Mutations in a minibinder designed against an acyl carrier protein

A conserved serine, the usual attachment point for an acyl carrier protein's phosphopantetheine arm, is the landmark of this site. The target is the acyl carrier protein of a Gammaproteobacteria bacterium, and the binder is a 67-residue, three-helix miniprotein. Every structure and every statement about binding here comes from computed models, with no experiment behind it.

Target sequence: MSQQIEDYIVTHIAERRGIAEGEVDRQADMFENGYIDSLAVFNMILLLEERFGVRLTEQTLVDPSIYTVHGLAATIGRQIAGT

Starting binder sequence: SPMTEEEFEELKEEFLNLPEEERAAFLAENRDKLKEAFKEQGFDDEAADAAVDRFAELLEEFAEAAQ

Predicted complex (target, then binder):
Amino acid sequence: MSQQIEDYIVTHIAERRGIAEGEVDRQADMFENGYIDSLAVFNMILLLEERFGVRLTEQTLVDPSIYTVHGLAATIGRQIAGT
Amino acid sequence: SPMTEEEFEELKEEFLNLPEEERAAFLAENRDKLKEAFKEQGFDDEAADAAVDRFAELLEEFAEAAQ
């Protein structure tokens, strides 16, 4: 499940940036690496909520681990499993 | 044209600096611009409309958590 979610996020980033999916570092901070800006992070969160049928909570959104591709995907995967 | 990062940050700051009772009116005044920004990201019309409301919720949650 989280691998599927991770792949979805990577595809989204690669398309927005015009880069190959293999160039996306899944463990790097997305802001620091320029993969995403402030508007884009909200858009991606909303897209993921709709695509995977989840609603991220305040507790989740303040966890710094969600600002990597891997961490965001793991967090969504845990939320799907817990509902 | 797409909302710039600077425009987005200015809108966020302005929204959060308003008294809570004024935030709904501010959101309504900026709704079309936000909705178009979300539609440019791939949301359809109905999803973009709901996304504006969700954006306001997320913004307030981030502001509360940042204390």
């Amino acid at each position: 499940m989280s691998q599927q979610i991770e792949d979805y996020i990577v595809t989204h980033i690669a398309e927005r940036r015009g880069i190959a999916e293999g160039e996306v570092d899944r463990q790097a901070d997305m802001f620091e690496n320029g993969y995403i800006d402030s508007l884009a992070v909200f858009n991606m969160i909303l897209l993921l909520e709709e695509r995977f049928g989840v609603r991220l909570t305040e507790q989740t959104l303040v966890d710094p681990s969600i600002y990597t591709v891997h961490g965001l995907a793991a967090t969504i995967g845990r939320q799907i499993a817990g509902t | 044209s797409p909302m710039t990062e600077e425009e987005f940050e200015e809108l966020k700051e302005e929204f959060l600096n308003l008294p809570e009772e004024e935030r709904a009116a501010f959101l309504a005044e900026n709704r079309d611009k936000l909705k178009e920004a979300f539609k440019e990201q791939g949301f359809d019309d109905e999803a973009a409309d709901a996304a504006v409301d969700r954006f306001a919720e997320l913004l307030e949650e981030f502001a509360e958590a940042a204390q």

All mutations are in the binder. Each variant is built on, and compared with, the working design, meaning the best one so far. At first this is the starting binder, which cannot be placed reliably on the target.

Variant 1. Glu9Asp shortens an acidic side chain in helix 1, and Ala65Leu enlarges a nonpolar one in helix 3. Neither original residue has assignable contacts. The pair leaves predicted stability about unchanged and is not kept. The binder's position remains uncertain, so little can be learned about either site.

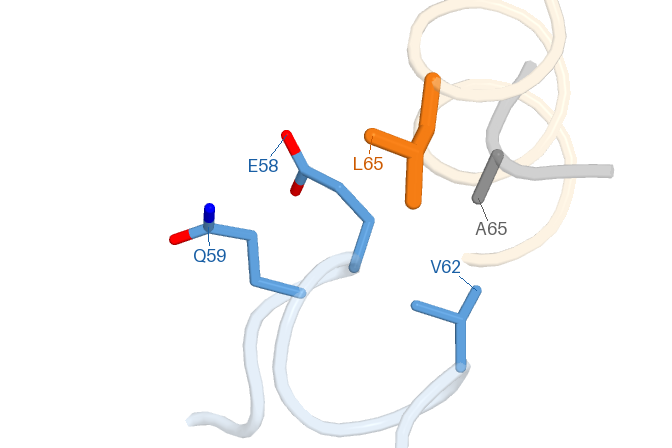
Ala65Leu with target Glu58, Gln59 and Val62; close-ups show the old side chain in gray, the new one in orange and target residues in blue. Dashes in these pictures mark polar contacts in a single prediction; only those that persist from model to model count as bonds in the text.

Variant 2. Phe8Tyr adds a hydroxyl to a ring in helix 1, while Glu57Asn removes a charge from helix 3. The partners of both old residues are unknown. This variant comes out behind in the prediction. It also lacks a dependable placement, leaving no contacts to explain the loss.

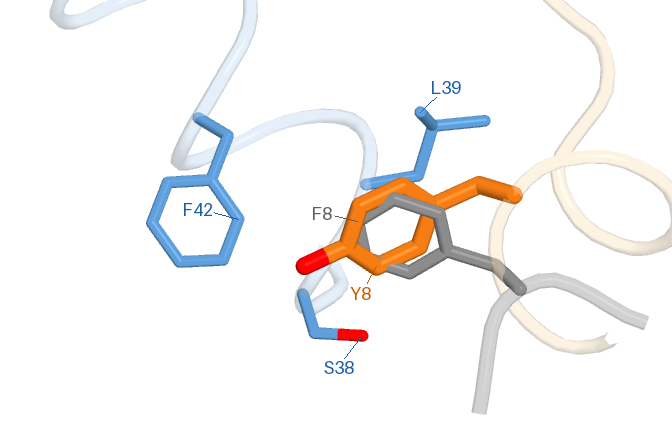
Phe8Tyr with target Ser38, Leu39 and Phe42.

Variant 3. Gln41Val in helix 2 and Arg54Phe in helix 3 replace polar residues, neither with established contacts, by hydrophobic ones. Together they are predicted to destabilize the complex. The added nonpolar surface produces no definite binding mode, and the cause of the decline is unresolved.

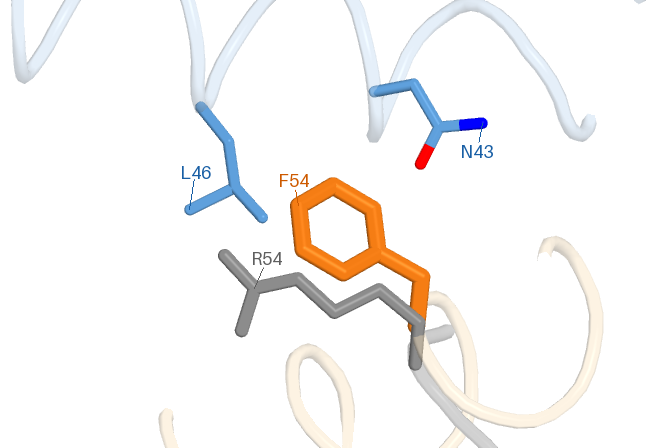
Arg54Phe with target Asn43 and Leu46, the old binder superposed on the new model.

Variant 4. Glu5Asn in helix 1 is paired with Glu64Lys in helix 3, again at positions with no known partners. The prediction is roughly level with the working design, which stays as it is. The binder does now settle into a definite position: its Asn5 rests against target Asp37 and hydrogen-bonds to the backbone of target Leu39, while its Lys64 makes no consistent contact. A neutral amide plausibly suits the neighborhood of an aspartate better than a glutamate does, although no net gain appears here.

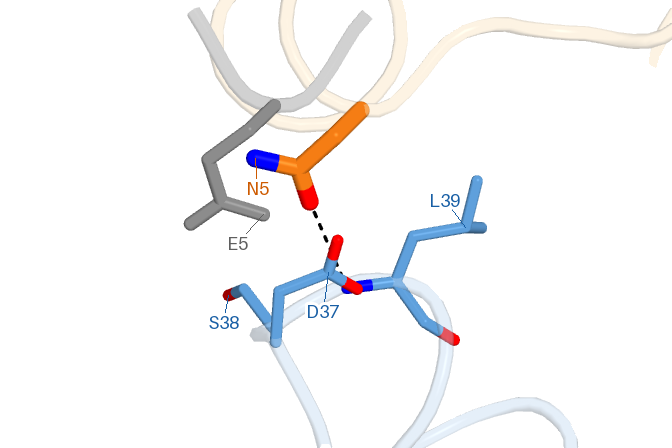
Glu5Asn with target Asp37, Ser38 and Leu39.

Variant 5. Glu5Asn returns, this time with Ala50Arg in helix 3. The working design offers no reliable contacts for either old residue. The combination is predicted to stabilize the complex, and both mutations are carried forward. Binder Asn5 lies against target Asp37 and hydrogen-bonds to the target's Ser38 side chain and to the backbone of its Ser38 and Leu39. Binder Arg50 forms a salt bridge with target Glu50. Polar anchors on separate helices may together fix the binder's orientation, though this comparison cannot divide the credit.

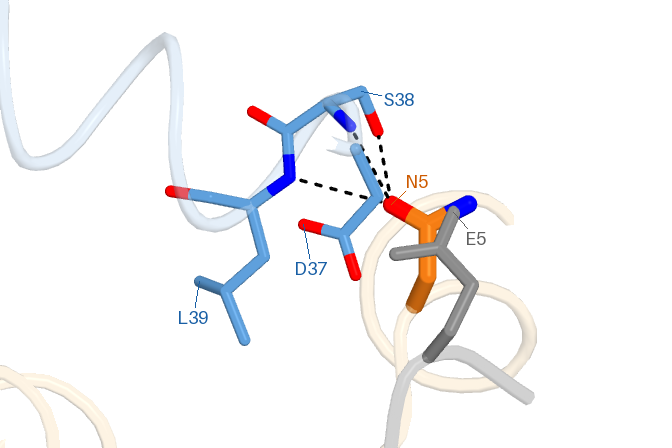
Glu5Asn with target Asp37, Ser38 and Leu39.

Variant 6. Met3Glu alters a loop residue that only grazes target Leu39. Leu58His alters a helix 3 residue that sits against target Phe42 and Leu61. In the prediction the variant comes out behind, and it can no longer be placed with confidence. A polar imidazole is probably a poor substitute for leucine on this hydrophobic surface, but the new charge at binder position 3 may also contribute.

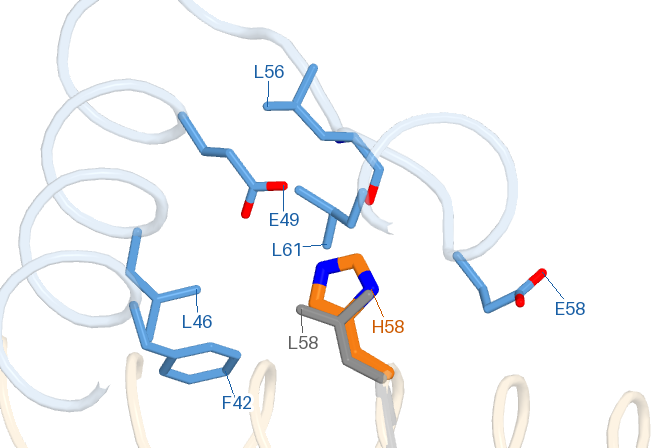
Leu58His with target Phe42, Leu46 and Leu61, among others, the variant superposed on the earlier model.

Variant 7. Arg50Glu and Arg54Met remove two positive charges from helix 3. Binder Arg50 pairs with target Glu50. Binder Arg54 forms a salt bridge with target Glu49, hydrogen-bonds to the target's Leu56 backbone and lies along its Leu46 and Arg55, despite sharing the latter's charge. The predicted result is a large destabilization, with no trustworthy binding mode. The likely cause is lost charge complementarity: methionine cannot form a salt bridge, and the new glutamate would face an acidic patch.

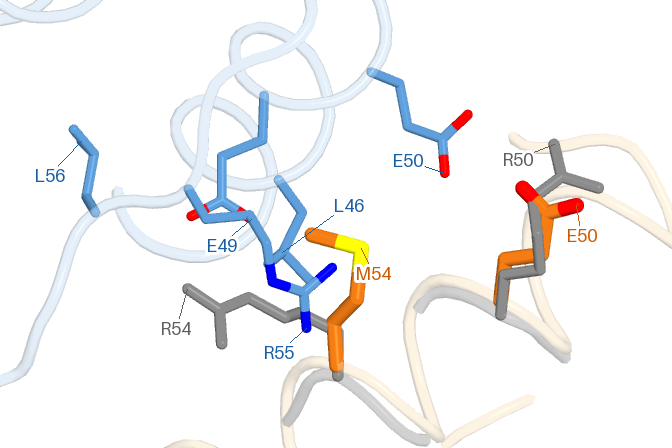
Arg54Met and Arg50Glu with target Leu46, Glu49, Glu50, Arg55 and Leu56, the variant superposed on the earlier model.

Variant 8. Arg50Gly, on its own, deletes the helix 3 side chain that pairs with target Glu50. It is predicted to destabilize the complex, and the binder's placement becomes uncertain. This single mutation supports a real role for the arginine in the model, probably through its salt bridge, although glycine may also weaken the helix.

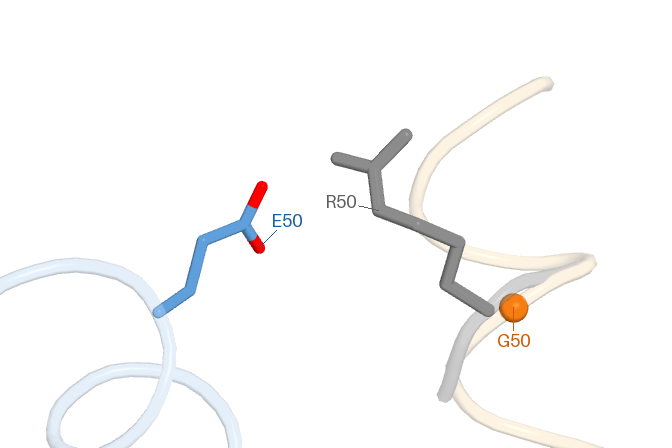
Arg50Gly with target Glu50.

Variant 9. Asn5Trp replaces the helix 1 amide that touches target Asp37 and hydrogen-bonds to target Ser38 and Leu39. Phe43Leu shrinks a loop residue resting on target Leu46 and Leu47. The pair comes out behind in the prediction and yields no reliable contacts. A bulky indole is unlikely to reproduce asparagine's close hydrogen bonding, but its effect cannot be separated from that of the loop mutation.

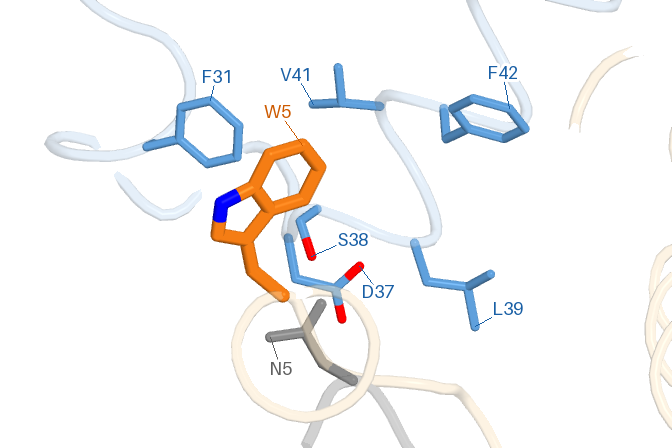
Asn5Trp with target Asp37, Ser38, Leu39 and neighbors, the variant superposed on the earlier model.

Variant 10. Glu40Ala removes a helix 2 charge that has no lasting contact with the target. Phe43Thr replaces the loop ring that lies on target Leu46 and Leu47. Together they are predicted to stabilize the complex by a large margin, and both enter the working design. Binder Ala40 stays clear of the target, and binder Thr43 only brushes target Asn43 and Leu47. The gains lie nearby: binder Ala37 and Gln41 now meet target Leu39, and Gln41 also reaches target Ala40. A smaller loop residue may let helix 2 seat more closely, and shedding a negative charge may help against an acidic target. Neither mutation is tested alone.

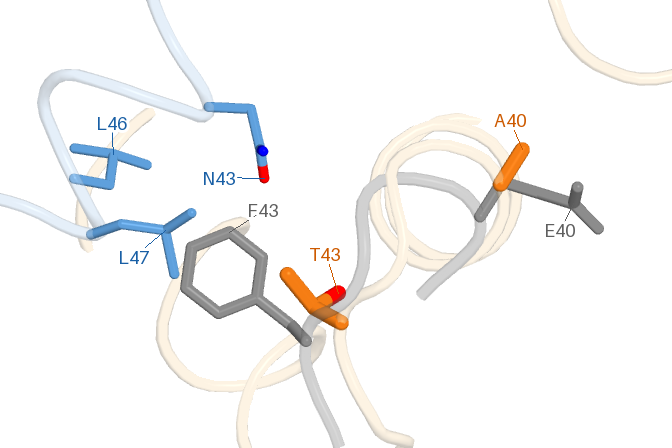
Phe43Thr and Glu40Ala with target Asn43, Leu46 and Leu47.

Variant 11. Gln41Glu charges a helix 2 residue that hydrogen-bonds to target Arg16 and contacts target Leu39, Ala40 and Asn43. Phe62Tyr adds a hydroxyl to a helix 3 ring lying against target Glu58, Leu61 and Val62. The prediction puts this variant behind. Binder Glu41 keeps its packing and forms a salt bridge with target Arg16, but also sits near the like charge of target Asp37. Binder Tyr62 no longer touches target Leu61. Elsewhere, binder Asn5 loses its bond to the target's Leu39 backbone, and binder Phe38 parts from target Leu46. Repulsion and poorer packing appear to outweigh the new salt bridge.

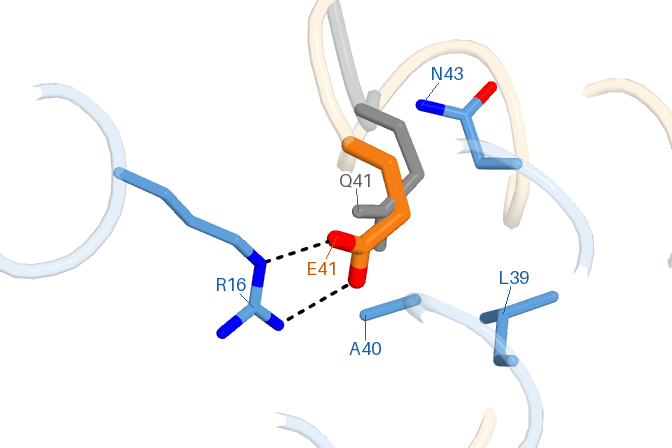
Gln41Glu with target Arg16, Leu39, Ala40 and Asn43.

Variant 12. Arg50His and Phe55Gly both lie in helix 3, where the arginine pairs with target Glu50 and the phenylalanine rests on target Phe42. This variant comes out far behind in the prediction. Binder His50 makes no consistent contact, and binder Gly55 scarcely reaches target Phe42, which binder Leu59 now touches. Histidine is shorter than arginine and mostly uncharged, while glycine offers no side chain, so the loss probably combines a broken salt bridge with a gap in the packing.

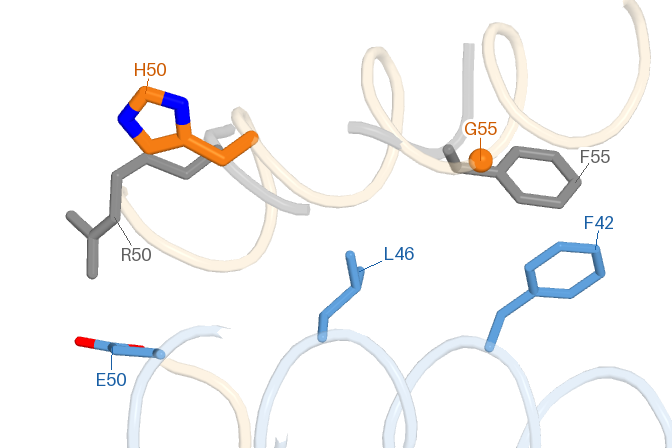
Phe55Gly and Arg50His with target Phe42, Leu46 and Glu50.

Variant 13. Phe8Gln replaces a helix 1 ring that fits against target Ser38, Leu39 and Phe42. A large destabilization is predicted. Binder Gln8 touches target Leu39 and hydrogen-bonds to its backbone, but reaches neither of the other two residues. Binder Asn5 loses its contact with target Asp37 and its bond to the Leu39 backbone, and binder Gln41 separates from target Asn43. The ring seems both to cover hydrophobic surface and to hold neighboring contacts in place, which a new hydrogen bond does not replace.

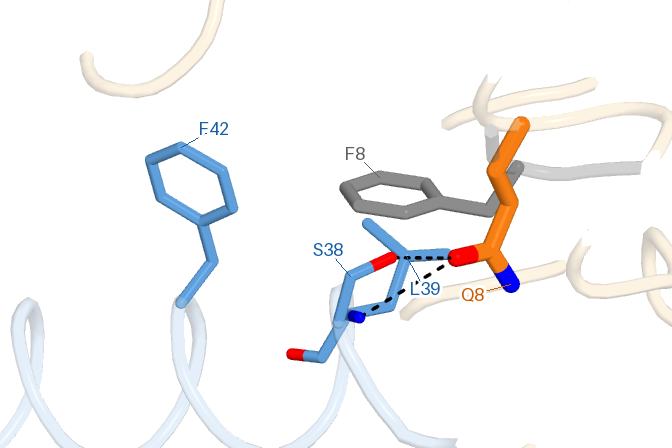
Phe8Gln with target Ser38, Leu39 and Phe42.

Variant 14. Phe38Gln makes the same substitution in helix 2, where the ring contacts target Asn43 and Leu46. It is predicted to destabilize the complex. Binder Gln38 hydrogen-bonds to target Asn43 but leaves target Leu46. Other contacts shift: binder Asn5 trades its bond to the target's Ser38 backbone for one to its Asp37, binder Leu58 gains target Thr57, and binder Ala37 and Phe62 lose target Leu39 and Leu61, respectively. Again, polar contacts appear to be a poor exchange for nonpolar packing.

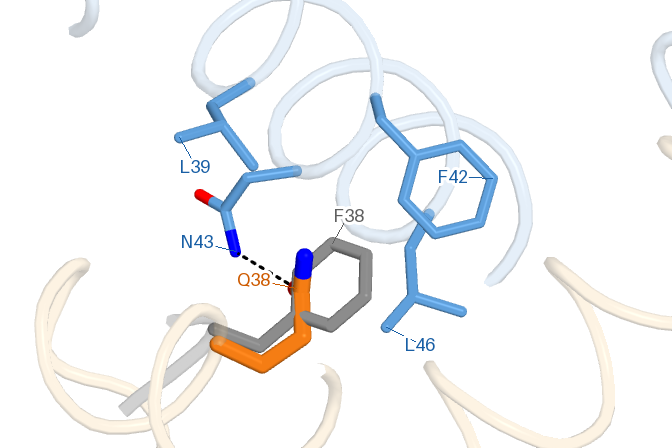
Phe38Gln with target Leu39, Phe42, Asn43 and Leu46.

Variant 15. Phe8Lys and Phe38Trp alter both of these rings, the first in contact with target Ser38, Leu39 and Phe42, the second with target Asn43 and Leu46. The variant falls far behind in the prediction, and the binder has no dependable position. Lysine would put a charge on a hydrophobic surface and tryptophan may be too large, though their separate effects are unknown.

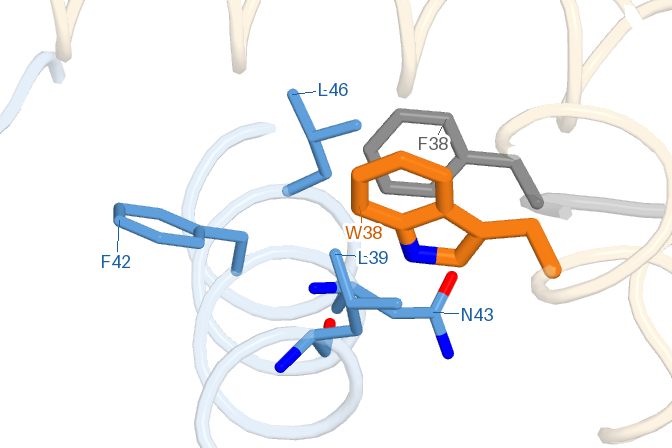
Phe38Trp with target Leu39, Phe42, Asn43 and Leu46.

Variant 16. Lys12Met exchanges a charged helix 1 side chain that lies on target Phe42 for a nonpolar one of similar length. It comes out ahead in the prediction and joins the working design. Binder Met12 keeps the same partner. Binder Thr43 now hydrogen-bonds to target Asn43, and binder Ala51 and Phe55 reach target Leu46. Meanwhile binder Gln41 loses its side-chain bond to target Arg16, and binder Leu58 leaves target Phe42. Methionine probably covers the aromatic ring without the cost of partly burying a charge.

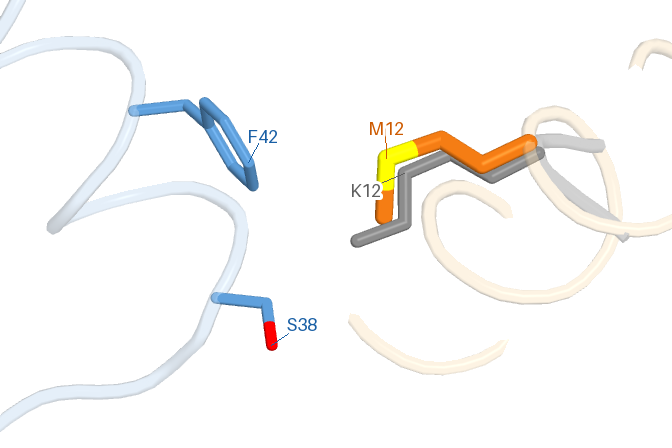
Lys12Met with target Ser38 and Phe42.

Variant 17. Glu9Met replaces a helix 1 residue that touches and hydrogen-bonds to target Ser38. Predicted stability is essentially unchanged, and the mutation is not adopted. Binder Met9 keeps the contact without the hydrogen bond, suggesting that this bond contributes little or that nonpolar contact makes up for it.

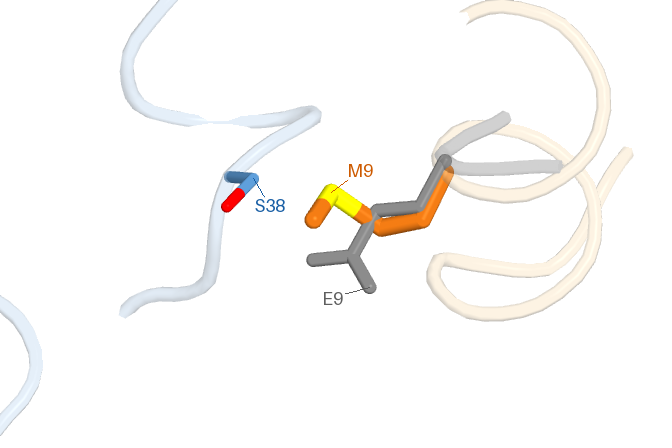
Glu9Met with target Ser38.

The best design overall is variant 16, which carries Glu5Asn, Lys12Met, Glu40Ala, Phe43Thr and Ala50Arg. It is predicted to form a far more stable complex than the starting binder, with a confidently modelled interface.

Final binder sequence: SPMTNEEFEELMEEFLNLPEEERAAFLAENRDKLKEAFKAQGTDDEAADRAVDRFAELLEEFAEAAQ

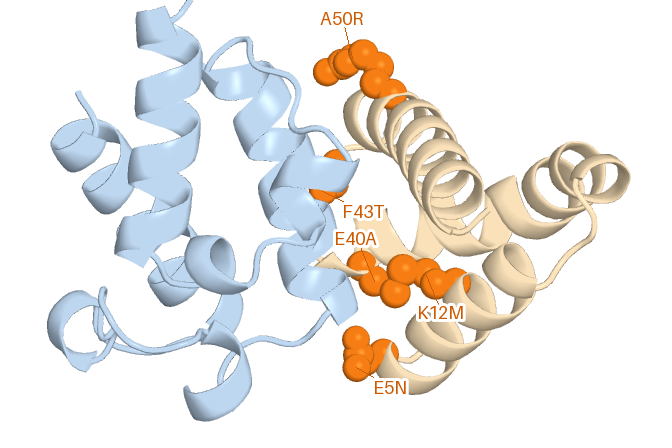
The final complex, with the target in pale blue, the binder in pale orange and side chains that differ from the start as orange spheres.

The predictions favor a binder that covers the target's Leu39, Phe42 and Leu46 with nonpolar side chains. Single mutations support phenylalanine at binder positions 8 and 38 and methionine at 12. Binder Phe55 adds to this core, and binder Leu58 and Phe62 extend it toward target Leu61 and Val62, though these three are tested only in paired mutations.

Around the core, the models favor well-matched polar groups: a small neutral amide at binder position 5 for the backbone of target Ser38 and Leu39, and arginines at binder positions 50 and 54 for target Glu50 and Glu49, with firmer evidence for position 50. Neutral Gln41 and the small Ala40 and Thr43 together appear to seat the binder's helix 2, while its position 9 accepts glutamate or methionine about equally. The predictions argue against polar or charged replacements in the core, added negative charge near target Asp37 or Glu50, and giving up good packing for an extra hydrogen bond or salt bridge.